# A minibinder against an anti-sigma factor antagonist

The target is an anti-sigma factor antagonist from Burkholderiales, or possibly one domain of it. Its site is a largely helical, hydrophobic surface bordered by polar and charged residues.

Target sequence: MNIEVFHNDNFSKVVLNGRFDFTAHRAFKQAYETALTEGSTSQVKIDMSAVDYLDSSALGMLLILRDRAKETSKSVSLINCGGSVREVLRVANFDKLFTLE

Starting 91-residue binder: HLSDKELDKLLKEIVKGILPQLAAEFGDEDEKLKKKIFRAGLKQARKELAKVKDKPYAEMTQQVGAEVAKFFLQAFDAGGGINEFLDKALQ

All structures and binding outcomes here are computed, not measured. Each mutant is made from, and compared with, the best design so far, called the template. Changes are always in the binder, which meets the target through helices 1 and 3.

## Helix 3 and the rim of the site

The first mutant has tyrosine in place of Glu59, lysine in place of Glu67 and leucine in place of Phe76. These helix 3 residues touch the target's Asn93, Leu63, and His25 and Arg26, respectively. The set is predicted to be tolerated, and the template stays. Tyrosine still rests on Asn93, without glutamate's hydrogen bond, lysine keeps Leu63, and leucine reaches only His25.

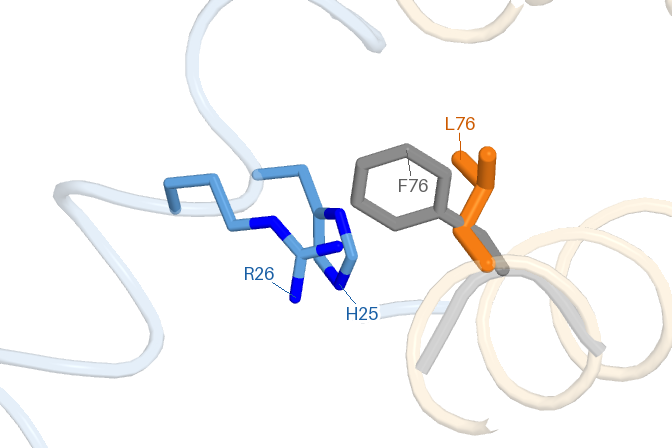
Leucine in place of Phe76 beside the target's His25 and Arg26, with the old side chain gray, the new one orange and target residues blue. Throughout, dashed lines are the polar contacts of just the one model drawn; the discussion ignores those that don't recur across predictions.

Next comes isoleucine in place of Ala58, which grazes the target's Val91 from helix 3. This mutant is expected to be a stronger binder and becomes the template. Isoleucine also barely reaches Val91, so the gain may be indirect: the binder's Gln63 shifts its hydrogen bond from the target's Ala92 backbone to that of Val91, and its Gln74 meets the target's Ile64.

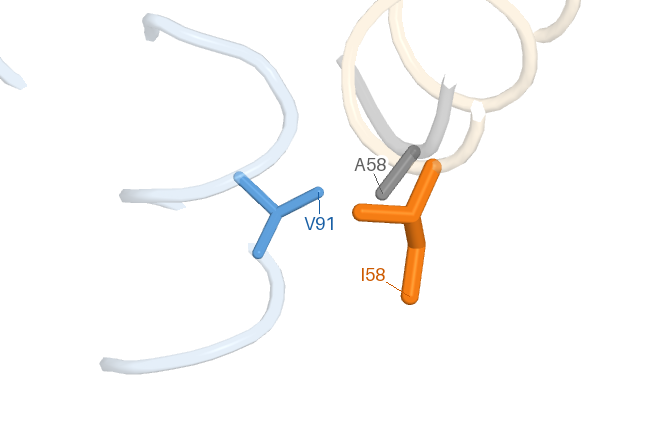
Isoleucine in place of Ala58, near the target's Val91.

Lysine in place of Glu25, the helix 1 salt-bridge partner of the target's Arg26, is paired with leucine in place of Gln63, which bonds to the Val91 backbone. The pair is predicted to bind worse and is dropped. Lysine finds no steady partner, and leucine's side chain cannot hydrogen-bond; either loss could be responsible.

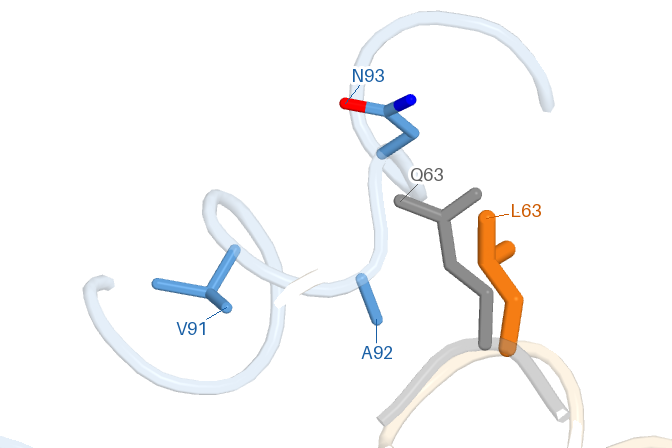
Leucine in place of Gln63, with the target's Val91, Ala92 and Asn93.

Another mutant carries valine in place of Glu25, lysine in place of Ile58 and isoleucine in place of Val64. Glu25 pairs with the target's Arg26, Ile58 skims Val91, and the binder's Val64 has no steady contact. The combination is predicted to be tolerated but is not kept. Valine lies against the target's Phe22 and lysine against Val91, suggesting that the Arg26 salt bridge is dispensable.

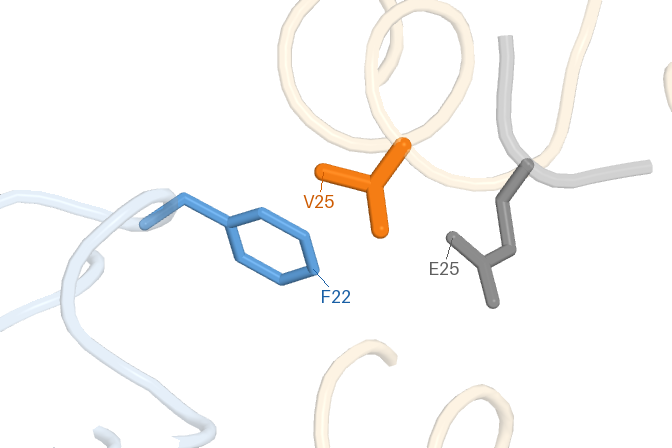
Valine in place of Glu25 near the target's Phe22, with the old binder laid onto the new pose.

## The charged contacts of helix 3

Histidine in place of Lys55, a loop residue near the target's Asn93, comes with serine in place of Lys70 and isoleucine in place of Asp77. Lys70 forms a salt bridge with the target's Asp67, while Asp77 forms one with Lys29 and hydrogen-bonds to His25. This mutant is predicted to bind far more weakly. No reliable pose emerges, plausibly because both salt bridges are removed at once.

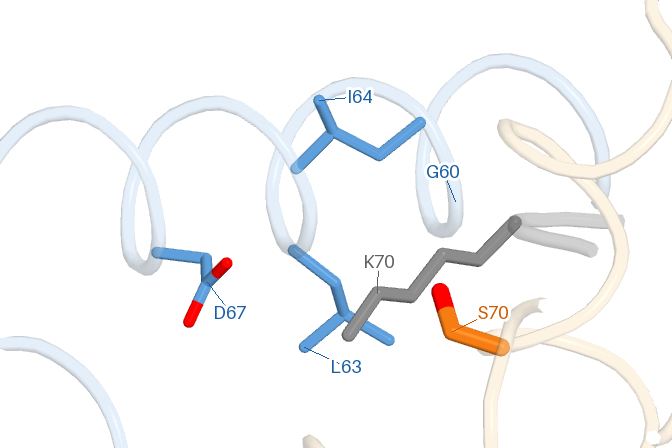
Serine in place of Lys70, with the target's Gly60, Leu63, Ile64 and Asp67.

The next change is leucine in place of Glu59, which in this template pairs with the target's Arg90. It is predicted to be severely damaging. Leucine settles on the target's Ala92 and Asn93, while the binder's Gln62 and Gln63 lose their hold on Val91. Since tyrosine was tolerated here in an earlier combination, this rearrangement may matter more than the lost charge.

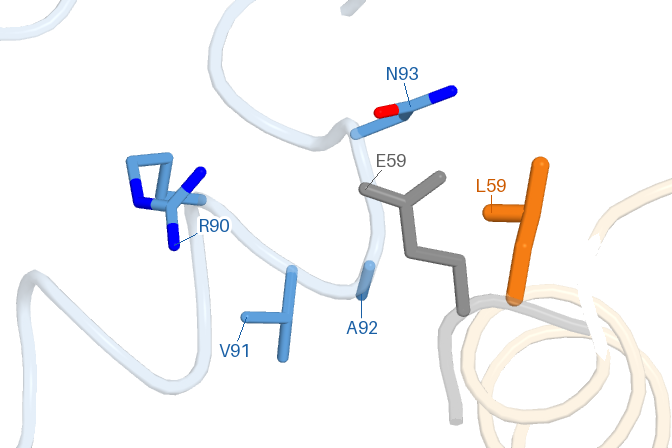
Leucine in place of Glu59, with the target's Arg90, Val91, Ala92 and Asn93.

Leucine in place of Glu59 returns, alongside serine in place of Ile58, next to the target's Val91, and serine in place of Asp77, the partner of His25 and Lys29. The result is expected to be a much weaker binder. The same Val91 contacts disappear, and Ser77 only brushes Lys29. The leucine alone could account for this, so the serines cannot be judged.

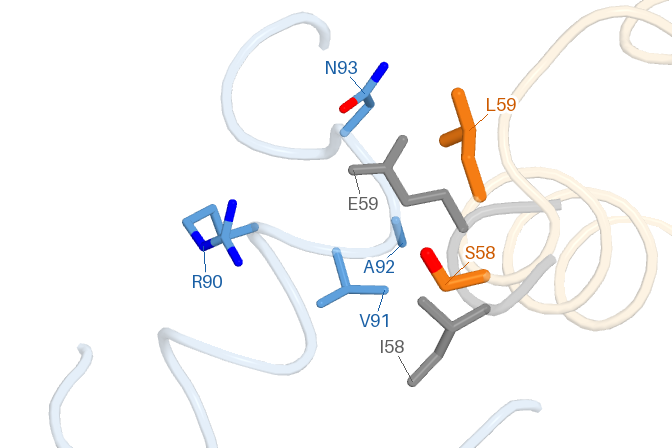
Leucine in place of Glu59 and serine in place of Ile58, with the target's Arg90, Val91, Ala92 and Asn93.

## The hydrophobic center and helix 1

Tyrosine in place of Glu25, opposite the target's Arg26, is combined with methionine in place of Leu73, which nestles among the target's Phe22, His25, Gly60, Met61 and Ile64. The mutant is predicted to bind much worse. Tyrosine leans on Phe22, and methionine trades Gly60 for Ser57. Compact, branched leucine may fit this hollow better, though tyrosine could share the blame.

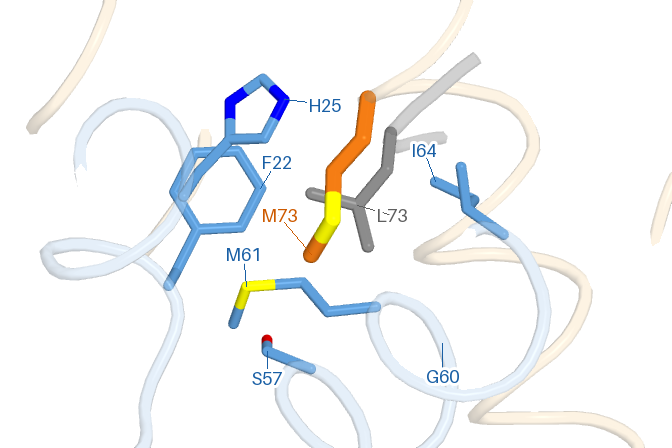
Methionine in place of Leu73, among the target's Phe22, His25, Ser57, Gly60, Met61 and Ile64.

The following mutant has lysine in place of Glu25, arginine in place of Lys55 and arginine in place of Ala66. The old residues meet the target's Arg26, Asn93 (faintly) and Leu59, respectively. Together the changes are predicted to be highly damaging, and the binder cannot be placed with confidence. One likely problem is a long, charged side chain at position 66, where helix 3 lies against hydrophobic surface.

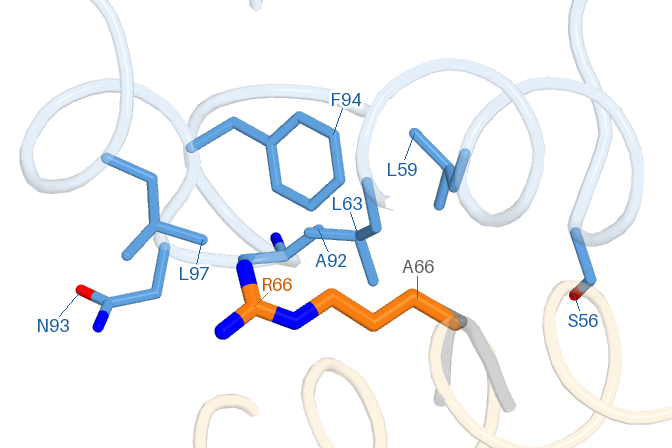
Arginine in place of Ala66, laid onto the earlier design's pose, with the target's Ser56, Leu59, Leu63, Ala92, Asn93, Phe94 and Leu97.

Serine in place of Ile18, which touches the target's Phe22 from helix 1, joins tryptophan in place of Ala66 and isoleucine in place of Glu67, which rest on the target's Leu59 and Leu63. A far weaker binder is expected. Tryptophan spreads across the target's Leu59, Leu63, Ala92 and Phe94, but serine loses contact, isoleucine barely reaches, and the binder's Gln62 and Gln63 let go of Val91. The large ring may displace the helix.

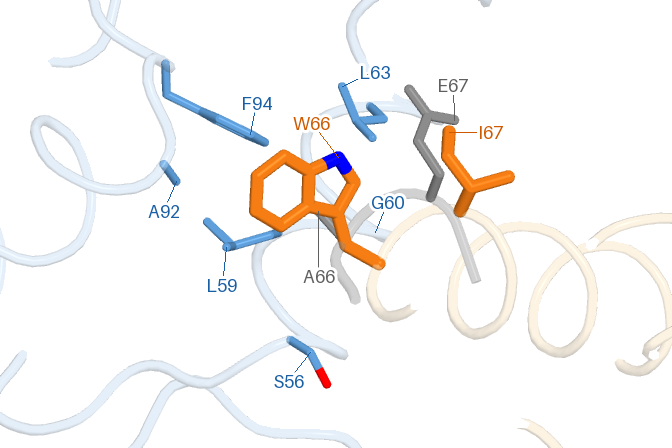
Tryptophan in place of Ala66 and isoleucine in place of Glu67, with the target's Ser56, Leu59, Gly60, Leu63, Ala92 and Phe94.

Asparagine in place of Ile18, on the target's Phe22, comes with leucine in place of Lys55, near Asn93, and arginine in place of Lys70, which crosses the target's Gly60, Leu63 and Ile64 to reach Asp67. This mutant is predicted to bind more tightly and becomes the template. Arginine keeps lysine's contacts, asparagine grazes the target's Ser56, and leucine has no steady partner. These contacts do not explain the gain.

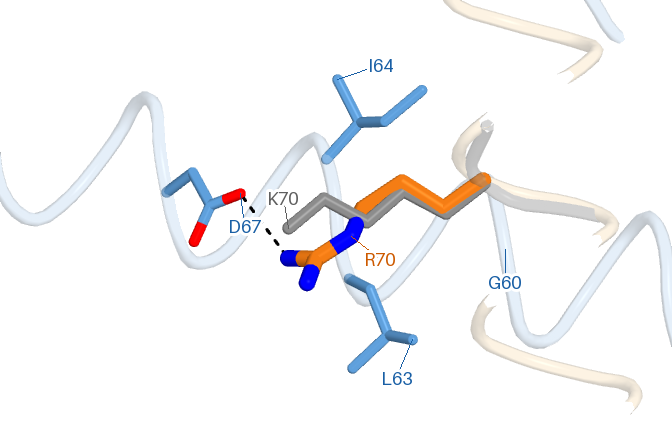
Arginine in place of Lys70, with the target's Gly60, Leu63, Ile64 and Asp67.

Lysine in place of Arg70 then reverses one change, at the salt bridge to the target's Asp67. Predicted binding is about the same, and arginine stays. Both residues make the same contacts, so the preceding gain probably owes more to position 18, position 55 or both.

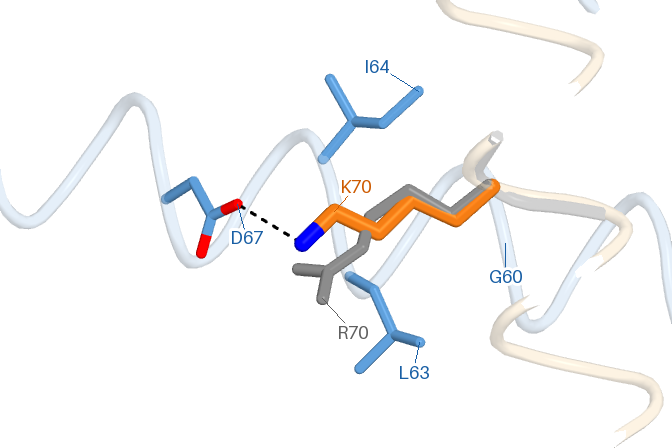
Lysine in place of Arg70, with the target's Gly60, Leu63, Ile64 and Asp67.

## The two ends of the site

Leucine in place of Phe76, which now covers the target's Phe22, His25 and Arg26, is tried alone. It is predicted to be tolerated, with no gain to carry forward. Leucine loses Arg26 but keeps the other two, so an aromatic ring seems optional.

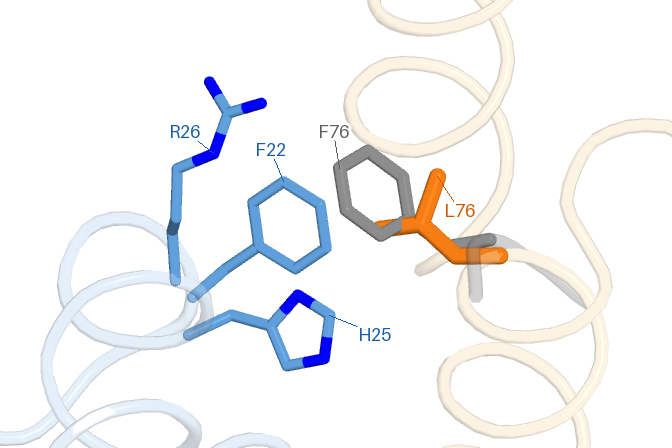
Leucine in place of Phe76, with the target's Phe22, His25 and Arg26.

Arginine in place of Glu25, the partner of the target's Arg26, is paired with alanine in place of Gln62, which lies on the target's Leu59, Val91 and Ala92. The pair is predicted to be advantageous and becomes the template. Alanine keeps Val91 and Ala92, while arginine sits near the like-charged Arg26. A small nonpolar residue may suit the Val91 patch, but neither change is tested alone.

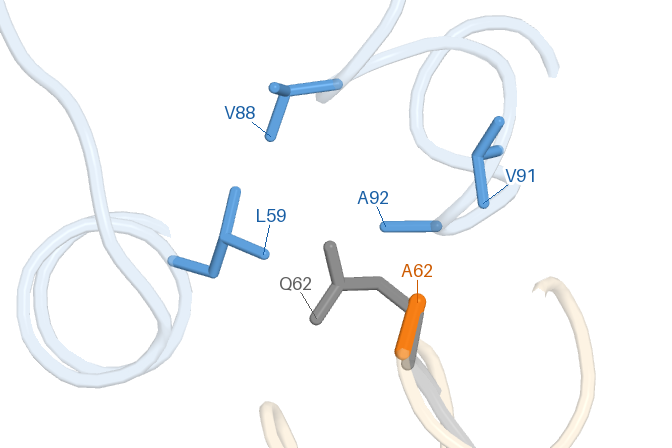
Alanine in place of Gln62, with the target's Leu59, Val88, Val91 and Ala92.

Alanine in place of Asp77 removes the carboxylate that engages the target's His25 and Lys29. The mutant is predicted to bind far worse and yields no dependable pose. This single change suggests that aspartate anchors this end of helix 3, consistent with the poor mutants carrying isoleucine or serine here.

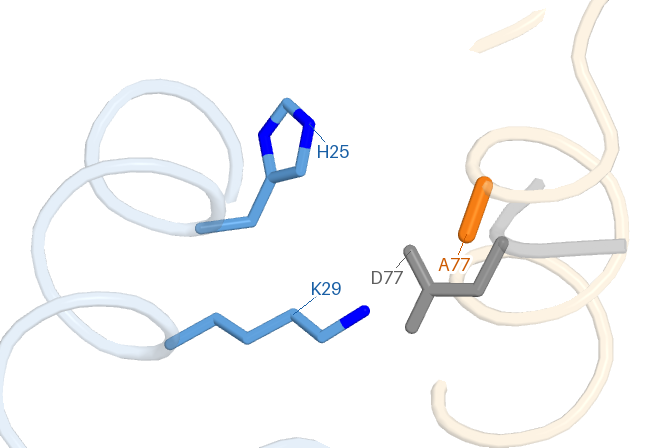
Alanine in place of Asp77, with the target's His25 and Lys29.

Lysine in place of Ile58 alters a residue that now sits against the target's Val91. The change is predicted to be tolerated, and isoleucine stays. Lysine only skims Val91 and the binder's Gln63 loses its backbone hydrogen bond, so neither contact appears essential.

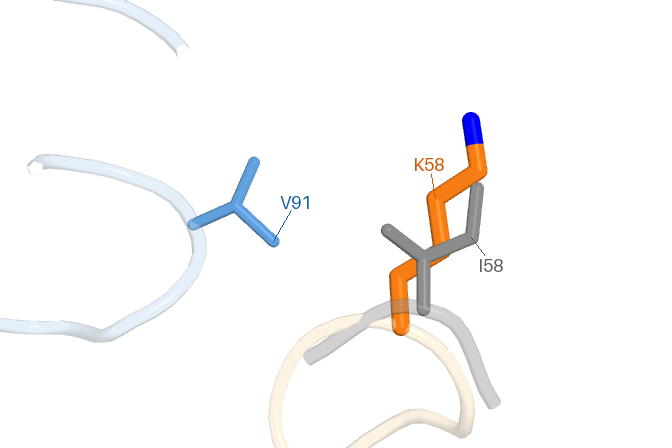
Lysine in place of Ile58, near the target's Val91.

## The whole interface

The best design carries Asn18, Arg25, Leu55, Ile58, Ala62 and Arg70. It is predicted to bind far better than the starting binder, with a confidently modelled interface.

Final sequence: HLSDKELDKLLKEIVKGNLPQLAARFGDEDEKLKKKIFRAGLKQARKELAKVKDLPYIEMTAQVGAEVARFFLQAFDAGGGINEFLDKALQ

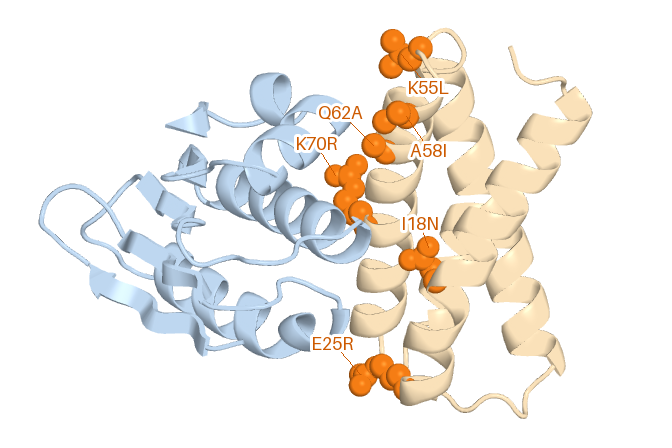
The final complex, with the target pale blue, the binder pale orange and side chains that differ from the start as orange spheres.

The predictions favor a binder whose helix 3 carries the interface. The clearest requirement is aspartate at binder position 77, facing the target's His25 and Lys29. Position 70 takes lysine or arginine, long enough to cross hydrophobic surface and pair with the target's Asp67. On evidence from combined changes, the predictions also favor leucine at 73, alanine at 62 and 66, and glutamine at 63. Position 76 accepts phenylalanine or leucine, 58 accepts isoleucine or lysine, and 25 needs no negative charge. They disfavor leucine at 59, removing the carboxylate at 77 and, less certainly, bulky side chains at 66.